# Substitutions in a minibinder against a Bacteroidota sigma-70 factor

A tryptophan, the only one in the target sequence, lay among aromatic, aliphatic and charged side chains on the largely helical site studied here. The target was an RNA polymerase sigma-70 factor from Bacteroidota, possibly a single domain of it, and the binder was a 72-residue minibinder. All structures and outcomes were computed, and none came from binding measurements.

Target sequence: MAAEPHKNDHLKYDEEFKKIFLENYNPLCNYARGFLNDSEAAEDVVQNLFIQLWERNALISVQNKEHYLLRSTKLKCIDYLRHRSSKREIILPEFPEKVIESKSEISEEDIEPMLLYFASKLPPKTCEVFLLSRQSKLTYAEIANELGISVKTVENQMGRALKQMRQLLKAHHFISLIPFL

Starting design: MNEEALARFLLPLAERILEKKASKSKGRKEVSKLYILFLEVMQEAEKRGISEEEEKFFRRIGRKFKKILERF

Predicted structure:
Amino acid sequence: MAAEPHKNDHLKYDEEFKKIFLENYNPLCNYARGFLNDSEAAEDVVQNLFIQLWERNALISVQNKEHYLLRSTKLKCIDYLRHRSSKREIILPEFPEKVIESKSEISEEDIEPMLLYFASKLPPKTCEVFLLSRQSKLTYAEIANELGISVKTVENQMGRALKQMRQLLKAHHFISLIPFL
Amino acid sequence: MNEEALARFLLPLAERILEKKASKSKGRKEVSKLYILFLEVMQEAEKRGISEEEEKFFRRIGRKFKKILERF
Repeated sequence: MAAEPHKNDHLKYDEEFKKIFLENYNPLCNYARGFLNDSEAAEDVVQNLFIQLWERNALISVQNKEHYLLRSTKLKCIDYLRHRSSKREIILPEFPEKVIESKSEISEEDIEPMLLYFASKLPPKTCEVFLLSRQSKLTYAEIANELGISVKTVENQMGRALKQMRQLLKAHHFISLIPFL
Repeated sequence: MNEEALARFLLPLAERILEKKASKSKGRKEVSKLYILFLEVMQEAEKRGISEEEEKFFRRIGRKFKKILERF
């Protein structure tokens, strides 16, 4: 009954893959949408990323999986925009943990995609209010009318959104993004 | 969590394995693992409480999975 190392590693990887997918798929789609401005393309990019991750068992050796996923998604978005068909044919390189931890080098093009990524981790109603204000540029009165809620409720939800966004950015080592809220 | 998104993802992955199979035995084994993951996801959705529409969606995906397995 001794567990075979290969089979045990495979079963643990399957469960880890499921967990990572469920936690990150939608946030990564929102991140990709920030680069591509195209929901269908964003889903295609993220799906192809996860297919490649499964085929290579790439997540087993990665320490900071979130940073790896964000960087890999950005690279595939860049390839998509260059029309090189790389999302199907390019094998993802293994990223050393050191390279993945270079988060302090966020460029201006990353700011909005990163904020969309973290906004997708907010509770749904809080996220909705945040995005209507930030993406749709609605005033609090307009948001209140759109959602059928009071302006005070919108103010409370925006306060919660900003507080939670700051907490997420600090916890995930993206403090440099806080001024852009 | 979006169990539907994961179930929707597992099917294209199985199709890709069918297209690239190095051997029928290895490909079939890997698709069988994806089918087991699909069943687990469906079970988790059932515990949460699923609508009739969600149930039809999962049944449709399951039928497509079985067809892929038959091609090995």

In the starting model, binder helix 1 laid A5, L6, F9 and L13 across target F17, F21, L22, Y25, F50, I51 and W54, while its R16 paired with target E55. Binder helix 2 met target W54 through E30, L34 and L37, and formed salt bridges to target K18 through E40 and E44. Each trial was compared with the working design, the best sequence up to that point.

## Trial 1: F9M

F9M, in binder helix 1, left the predicted stability of the complex about unchanged. Methionine touched target F17, F21, F50 and I51, as phenylalanine had, while contacts elsewhere were both gained and lost. This hydrophobic pocket apparently did not require an aromatic ring. The working design kept F9.

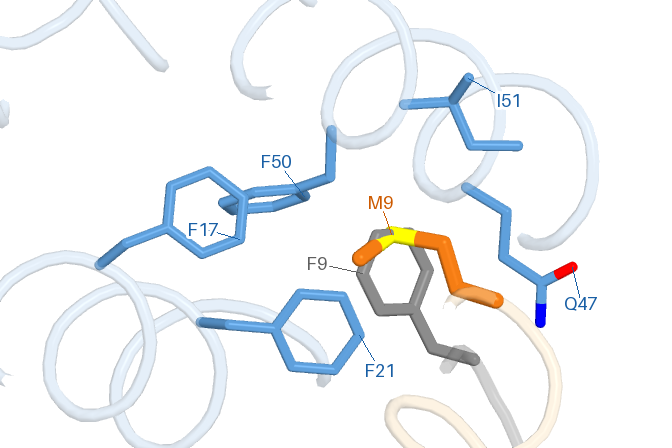
F9M is shown with the old side chain in gray, the new one in orange, and target F17, F21, Q47, F50 and I51 in blue. Only one of the repeated predictions is pictured each time, with dashes for its possible hydrogen bonds; a bond that most other predictions lack is treated as absent in the text.

## Trial 2: E30K

The charge reversal E30K, in binder helix 2, was predicted to destabilize the complex. Glutamate had formed a hydrogen bond with target W54, whereas the lysine variant could not be placed reliably. Lysine's side chain cannot accept a hydrogen bond from the indole NH, which may explain the result. E30 was retained.

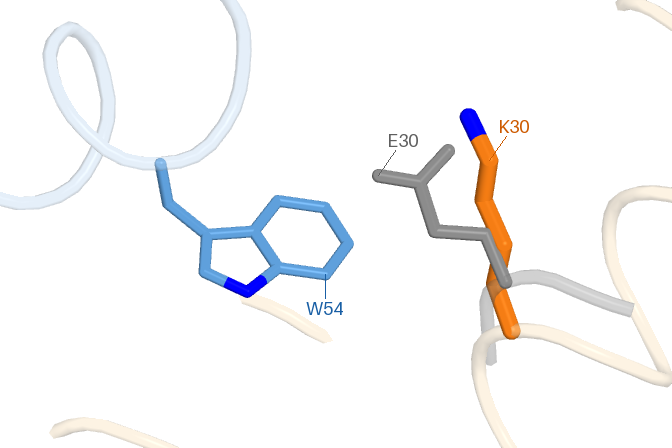
E30K is shown beside target W54.

## Trial 3: M1H

At the binder's N-terminus, M1H made no appreciable difference to predicted stability. Neither side chain held a persistent contact with the target, so this loop position probably contributed little. The substitution was not carried forward.

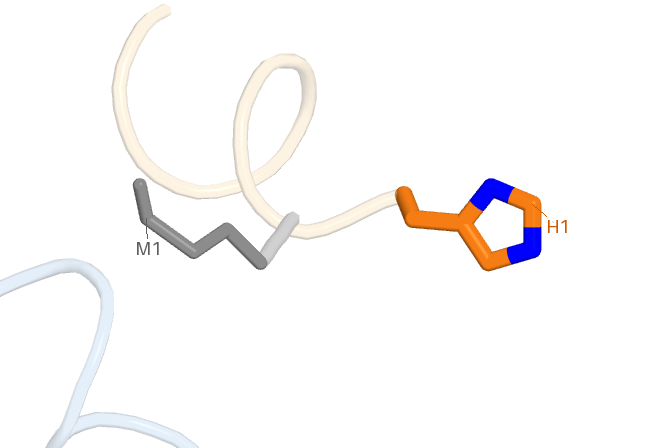
M1H is shown with the old binder laid onto the new pose and no target residue near enough to draw.

## Trial 4: K33N

With K33N in binder helix 2, the complex was predicted to be about as stable as before. Lysine had only grazed target H10, D14 and W54, and the shorter asparagine rested against H10. Trading marginal contacts for a small polar one seemed an even exchange, and K33 stayed.

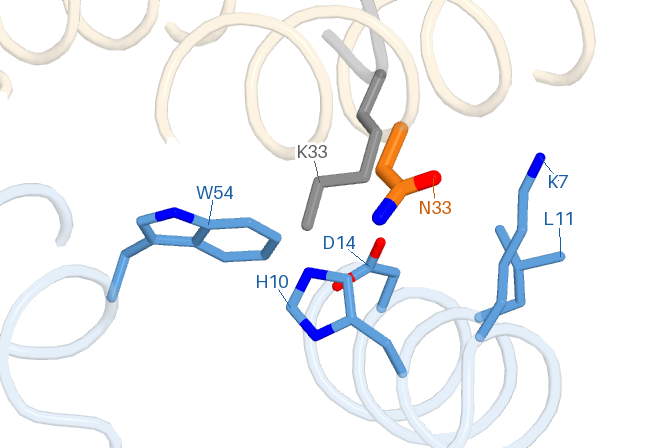
K33N is shown with target K7, H10, L11, D14 and W54.

## Trial 5: L37V

Shortening a binder helix 2 side chain with L37V was predicted to destabilize the complex. Leucine had lain against target W54, and with valine the binding mode became uncertain. Valine branches next to the backbone and may have been unable to reach the indole. The working design kept L37.

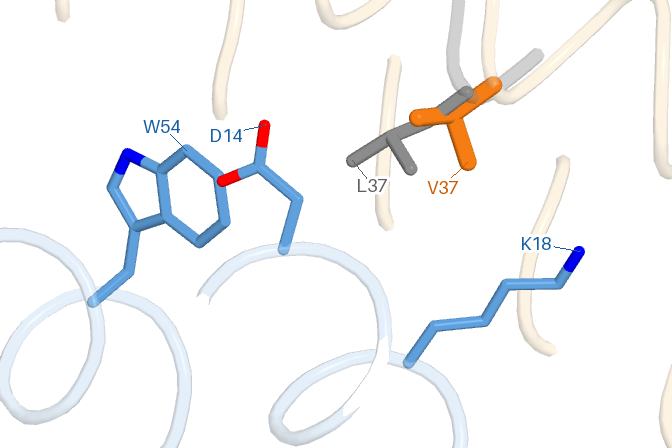
L37V is shown with target D14, K18 and W54.

## Trial 6: F9Y

F9Y added a hydroxyl to the binder's ring and was predicted to destabilize the complex. Phenylalanine had nestled among target F17, F21, F50 and I51, but the tyrosine variant yielded no dependable arrangement. The hydroxyl probably crowded this nonpolar pocket or was costly to bury there. The substitution was discarded.

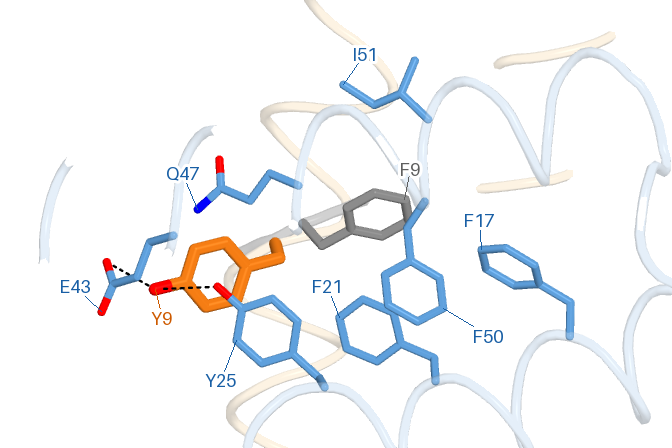
F9Y is shown with target F17, F21, Y25, E43, Q47, F50 and I51.

## Trial 7: L6F

L6F, in binder helix 1, was predicted to stabilize the complex. Leucine had contacted target F21 and L22; phenylalanine preserved these contacts and also reached F17 and K18. The larger ring likely covered more of the target's aromatic patch, along with the aliphatic stretch of the lysine. F6 entered the working design.

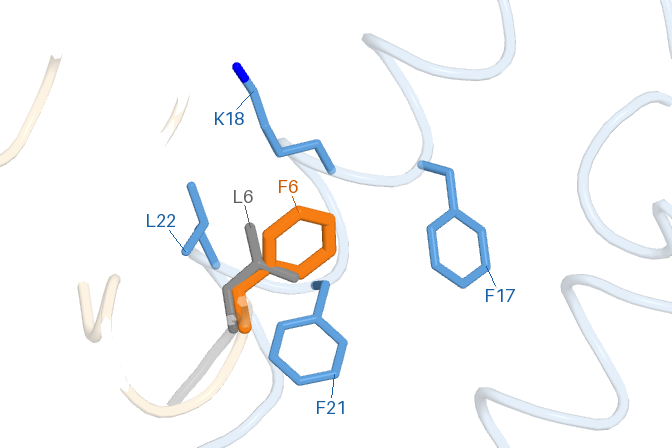
L6F is shown with target F17, K18, F21 and L22.

## Trial 8: F9L

Made in the binder that now carried F6, F9L was predicted to stabilize the complex. Leucine maintained the contacts with target F17, F21, F50 and I51 and added Q47. Nearby, binder N2 met target Y25, and binder A5 gained packing against target F21 and a backbone hydrogen bond to Q47. A salt bridge between binder K20 and target E55 was lost. The more compact side chain may have let the start of helix 1 settle closer while still filling the pocket. L9 was carried forward.

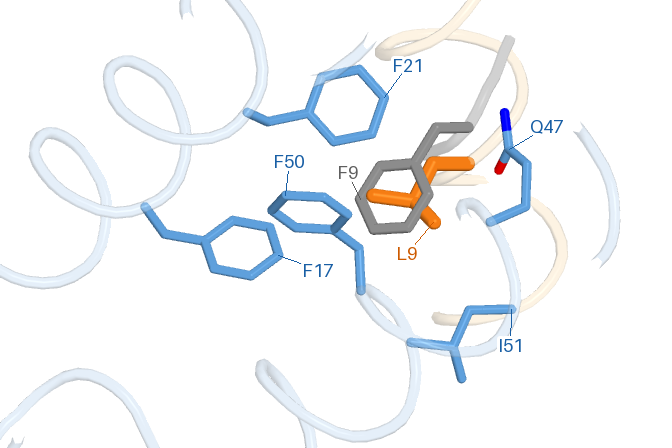
F9L is shown with target F17, F21, Q47, F50 and I51.

## Trial 9: N2P

Predicted stability held roughly level with N2P, at the start of binder helix 1. Asparagine had touched target L22 and Y25 and hydrogen-bonded to the L22 backbone; proline kept only the packing against L22. Either the lost contacts mattered little, or proline's suitability for the first turn of a helix offset them. N2 remained.

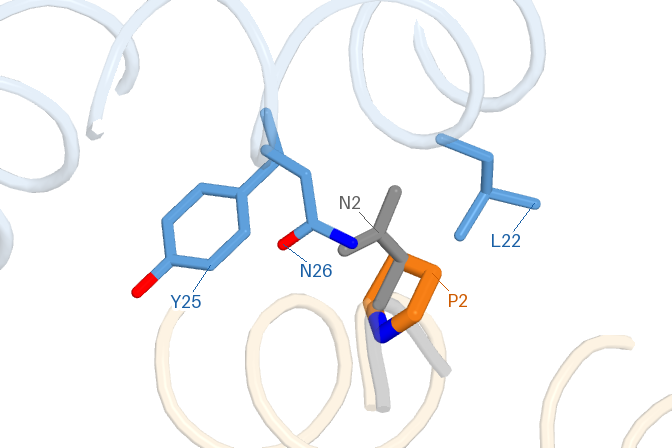
N2P is shown with target L22, Y25 and N26.

## Trial 10: A5D

A5D, in binder helix 1, was predicted to destabilize the complex severely. Alanine had sat against target F21 and Y25, its backbone hydrogen-bonded to Q47, whereas the variant had no trustworthy placement. Aspartate presumably brought both extra bulk and a poorly solvated charge into a space suited to a methyl group. A5 was retained.

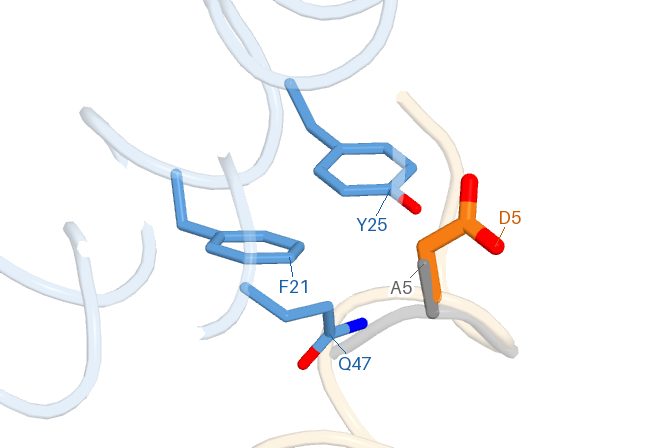
A5D is shown with target F21, Y25 and Q47, the variant laid onto the earlier design's pose.

## Trial 11: L9K

For L9K in binder helix 1, the prediction was a large destabilization. Leucine had occupied the pocket lined by target F17, F21, Q47, F50 and I51. Lysine instead lay against F21 and Y25 and formed a salt bridge with target E43, and the binder shifted. Binder M1 took over from N2 at target L22 and Y25, and binder L13 reached target Q47. The new ion pair apparently could not compensate for the lost hydrophobic burial, and L9 stayed.

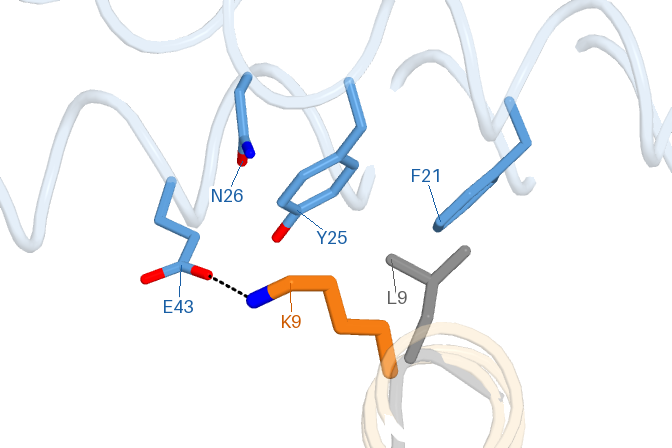
L9K is shown with target F21, Y25, N26 and E43, the old binder laid onto the new pose.

## Trial 12: V41F

Enlarging a binder helix 2 side chain with V41F was predicted to destabilize the complex greatly. Valine had touched target L22, but the variant's position on the target was unresolved. The ring may have been too bulky for the space, although no contacts were available to confirm this. The working design kept V41.

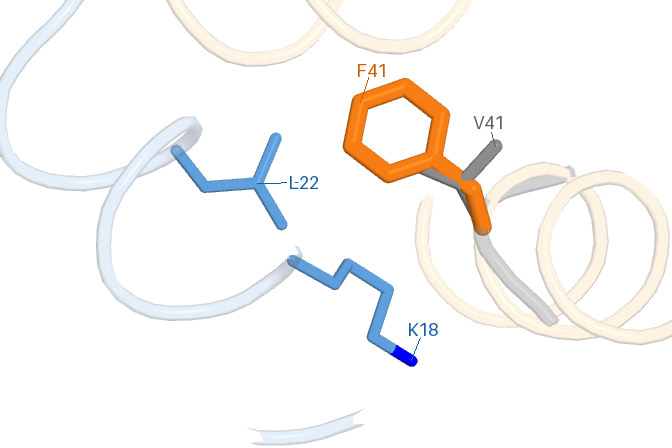
V41F is shown with target K18 and L22, the variant laid onto the earlier design's pose.

## Trial 13: A5L

A5L, in binder helix 1, was strongly destabilizing in the prediction. Alanine's close fit against target F21 and Y25 gave way to an uncertain binding mode. Since nonpolar leucine and charged aspartate both fared poorly, size was the likely shared problem. A5 again stayed.

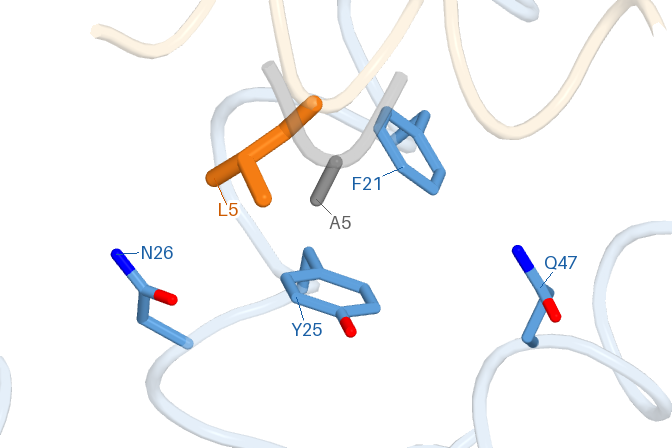
A5L is shown with target F21, Y25, N26 and Q47.

## Trial 14: K33R

K33R preserved a positive charge on binder helix 2 and was predicted to stabilize the complex. In the working design, lysine had merely brushed target D14. Arginine formed a salt bridge with D14, hydrogen-bonded to target H10, and lay against both residues and W54. Binder E30 also regained its hydrogen bond to target W54. The long side chain and flat guanidinium group probably spanned a gap that neither lysine nor asparagine could. R33 joined the working design.

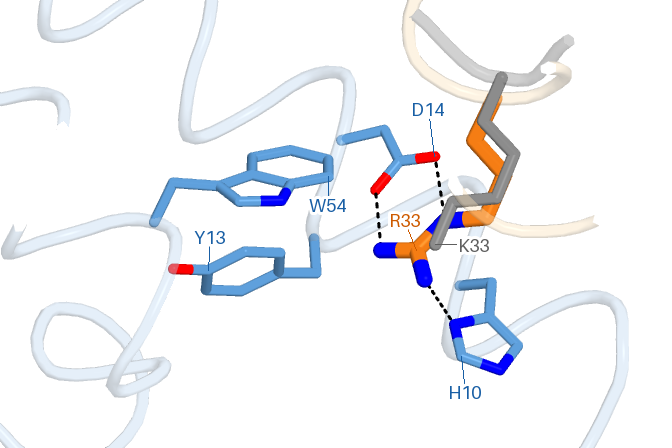
K33R is shown with target H10, Y13, D14 and W54.

## Trial 15: L37I

The isomeric substitution L37I, in binder helix 2, was predicted to destabilize the complex by a wide margin. Leucine had contacted target D14, K18 and W54, of which isoleucine kept only D14. Binder E30 lost its hydrogen bond to target W54, although binder P12 gained a contact with target I51. Together with L37V, this suggested that branching at the β-carbon suited the position poorly, even at equal side-chain size. L37 was retained.

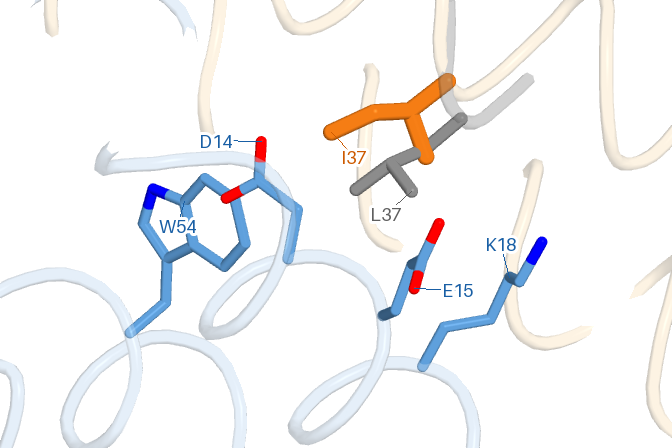
L37I is shown with target D14, E15, K18 and W54.

## The final design

The best design overall carried L6F, F9L and K33R. Its complex was predicted to be far more stable than the starting one, and its interface was modelled with confidence.

Final design: MNEEAFARLLLPLAERILEKKASKSKGRKEVSRLYILFLEVMQEAEKRGISEEEEKFFRRIGRKFKKILERF

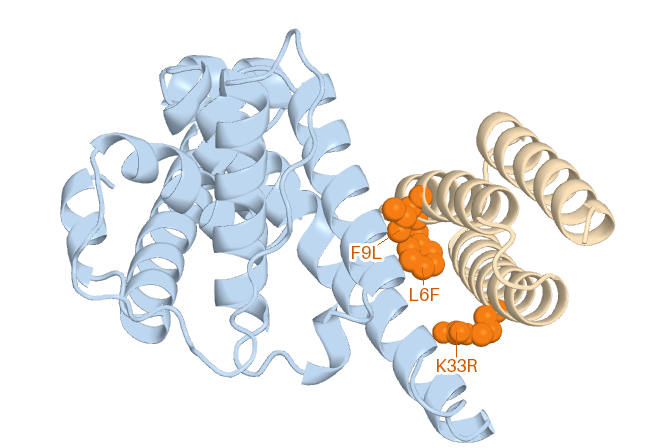
The whole final complex is shown with the target in pale blue, the binder in pale orange, and side chains that differ from the start as orange spheres.

## What the target wanted from a binder

On binder helix 1, the predictions favored a nonpolar face with closely matched sizes: a small alanine at position 5 against target F21 and Y25, phenylalanine at 6 over F17, K18 and F21, and leucine at 9 in the pocket around F50 and I51. On helix 2, they favored surrounding target W54 with a hydrogen-bond acceptor at position 30, leucine at 37, and arginine at 33, which also engaged target H10 and D14. Binder L13, R16, L34, E40 and E44 supplied further packing and salt bridges but were never varied.

The predictions disfavored larger side chains at binder position 5, a hydroxyl or positive charge at 9, lysine at 30, β-branching at 37 and a bulky ring at 41.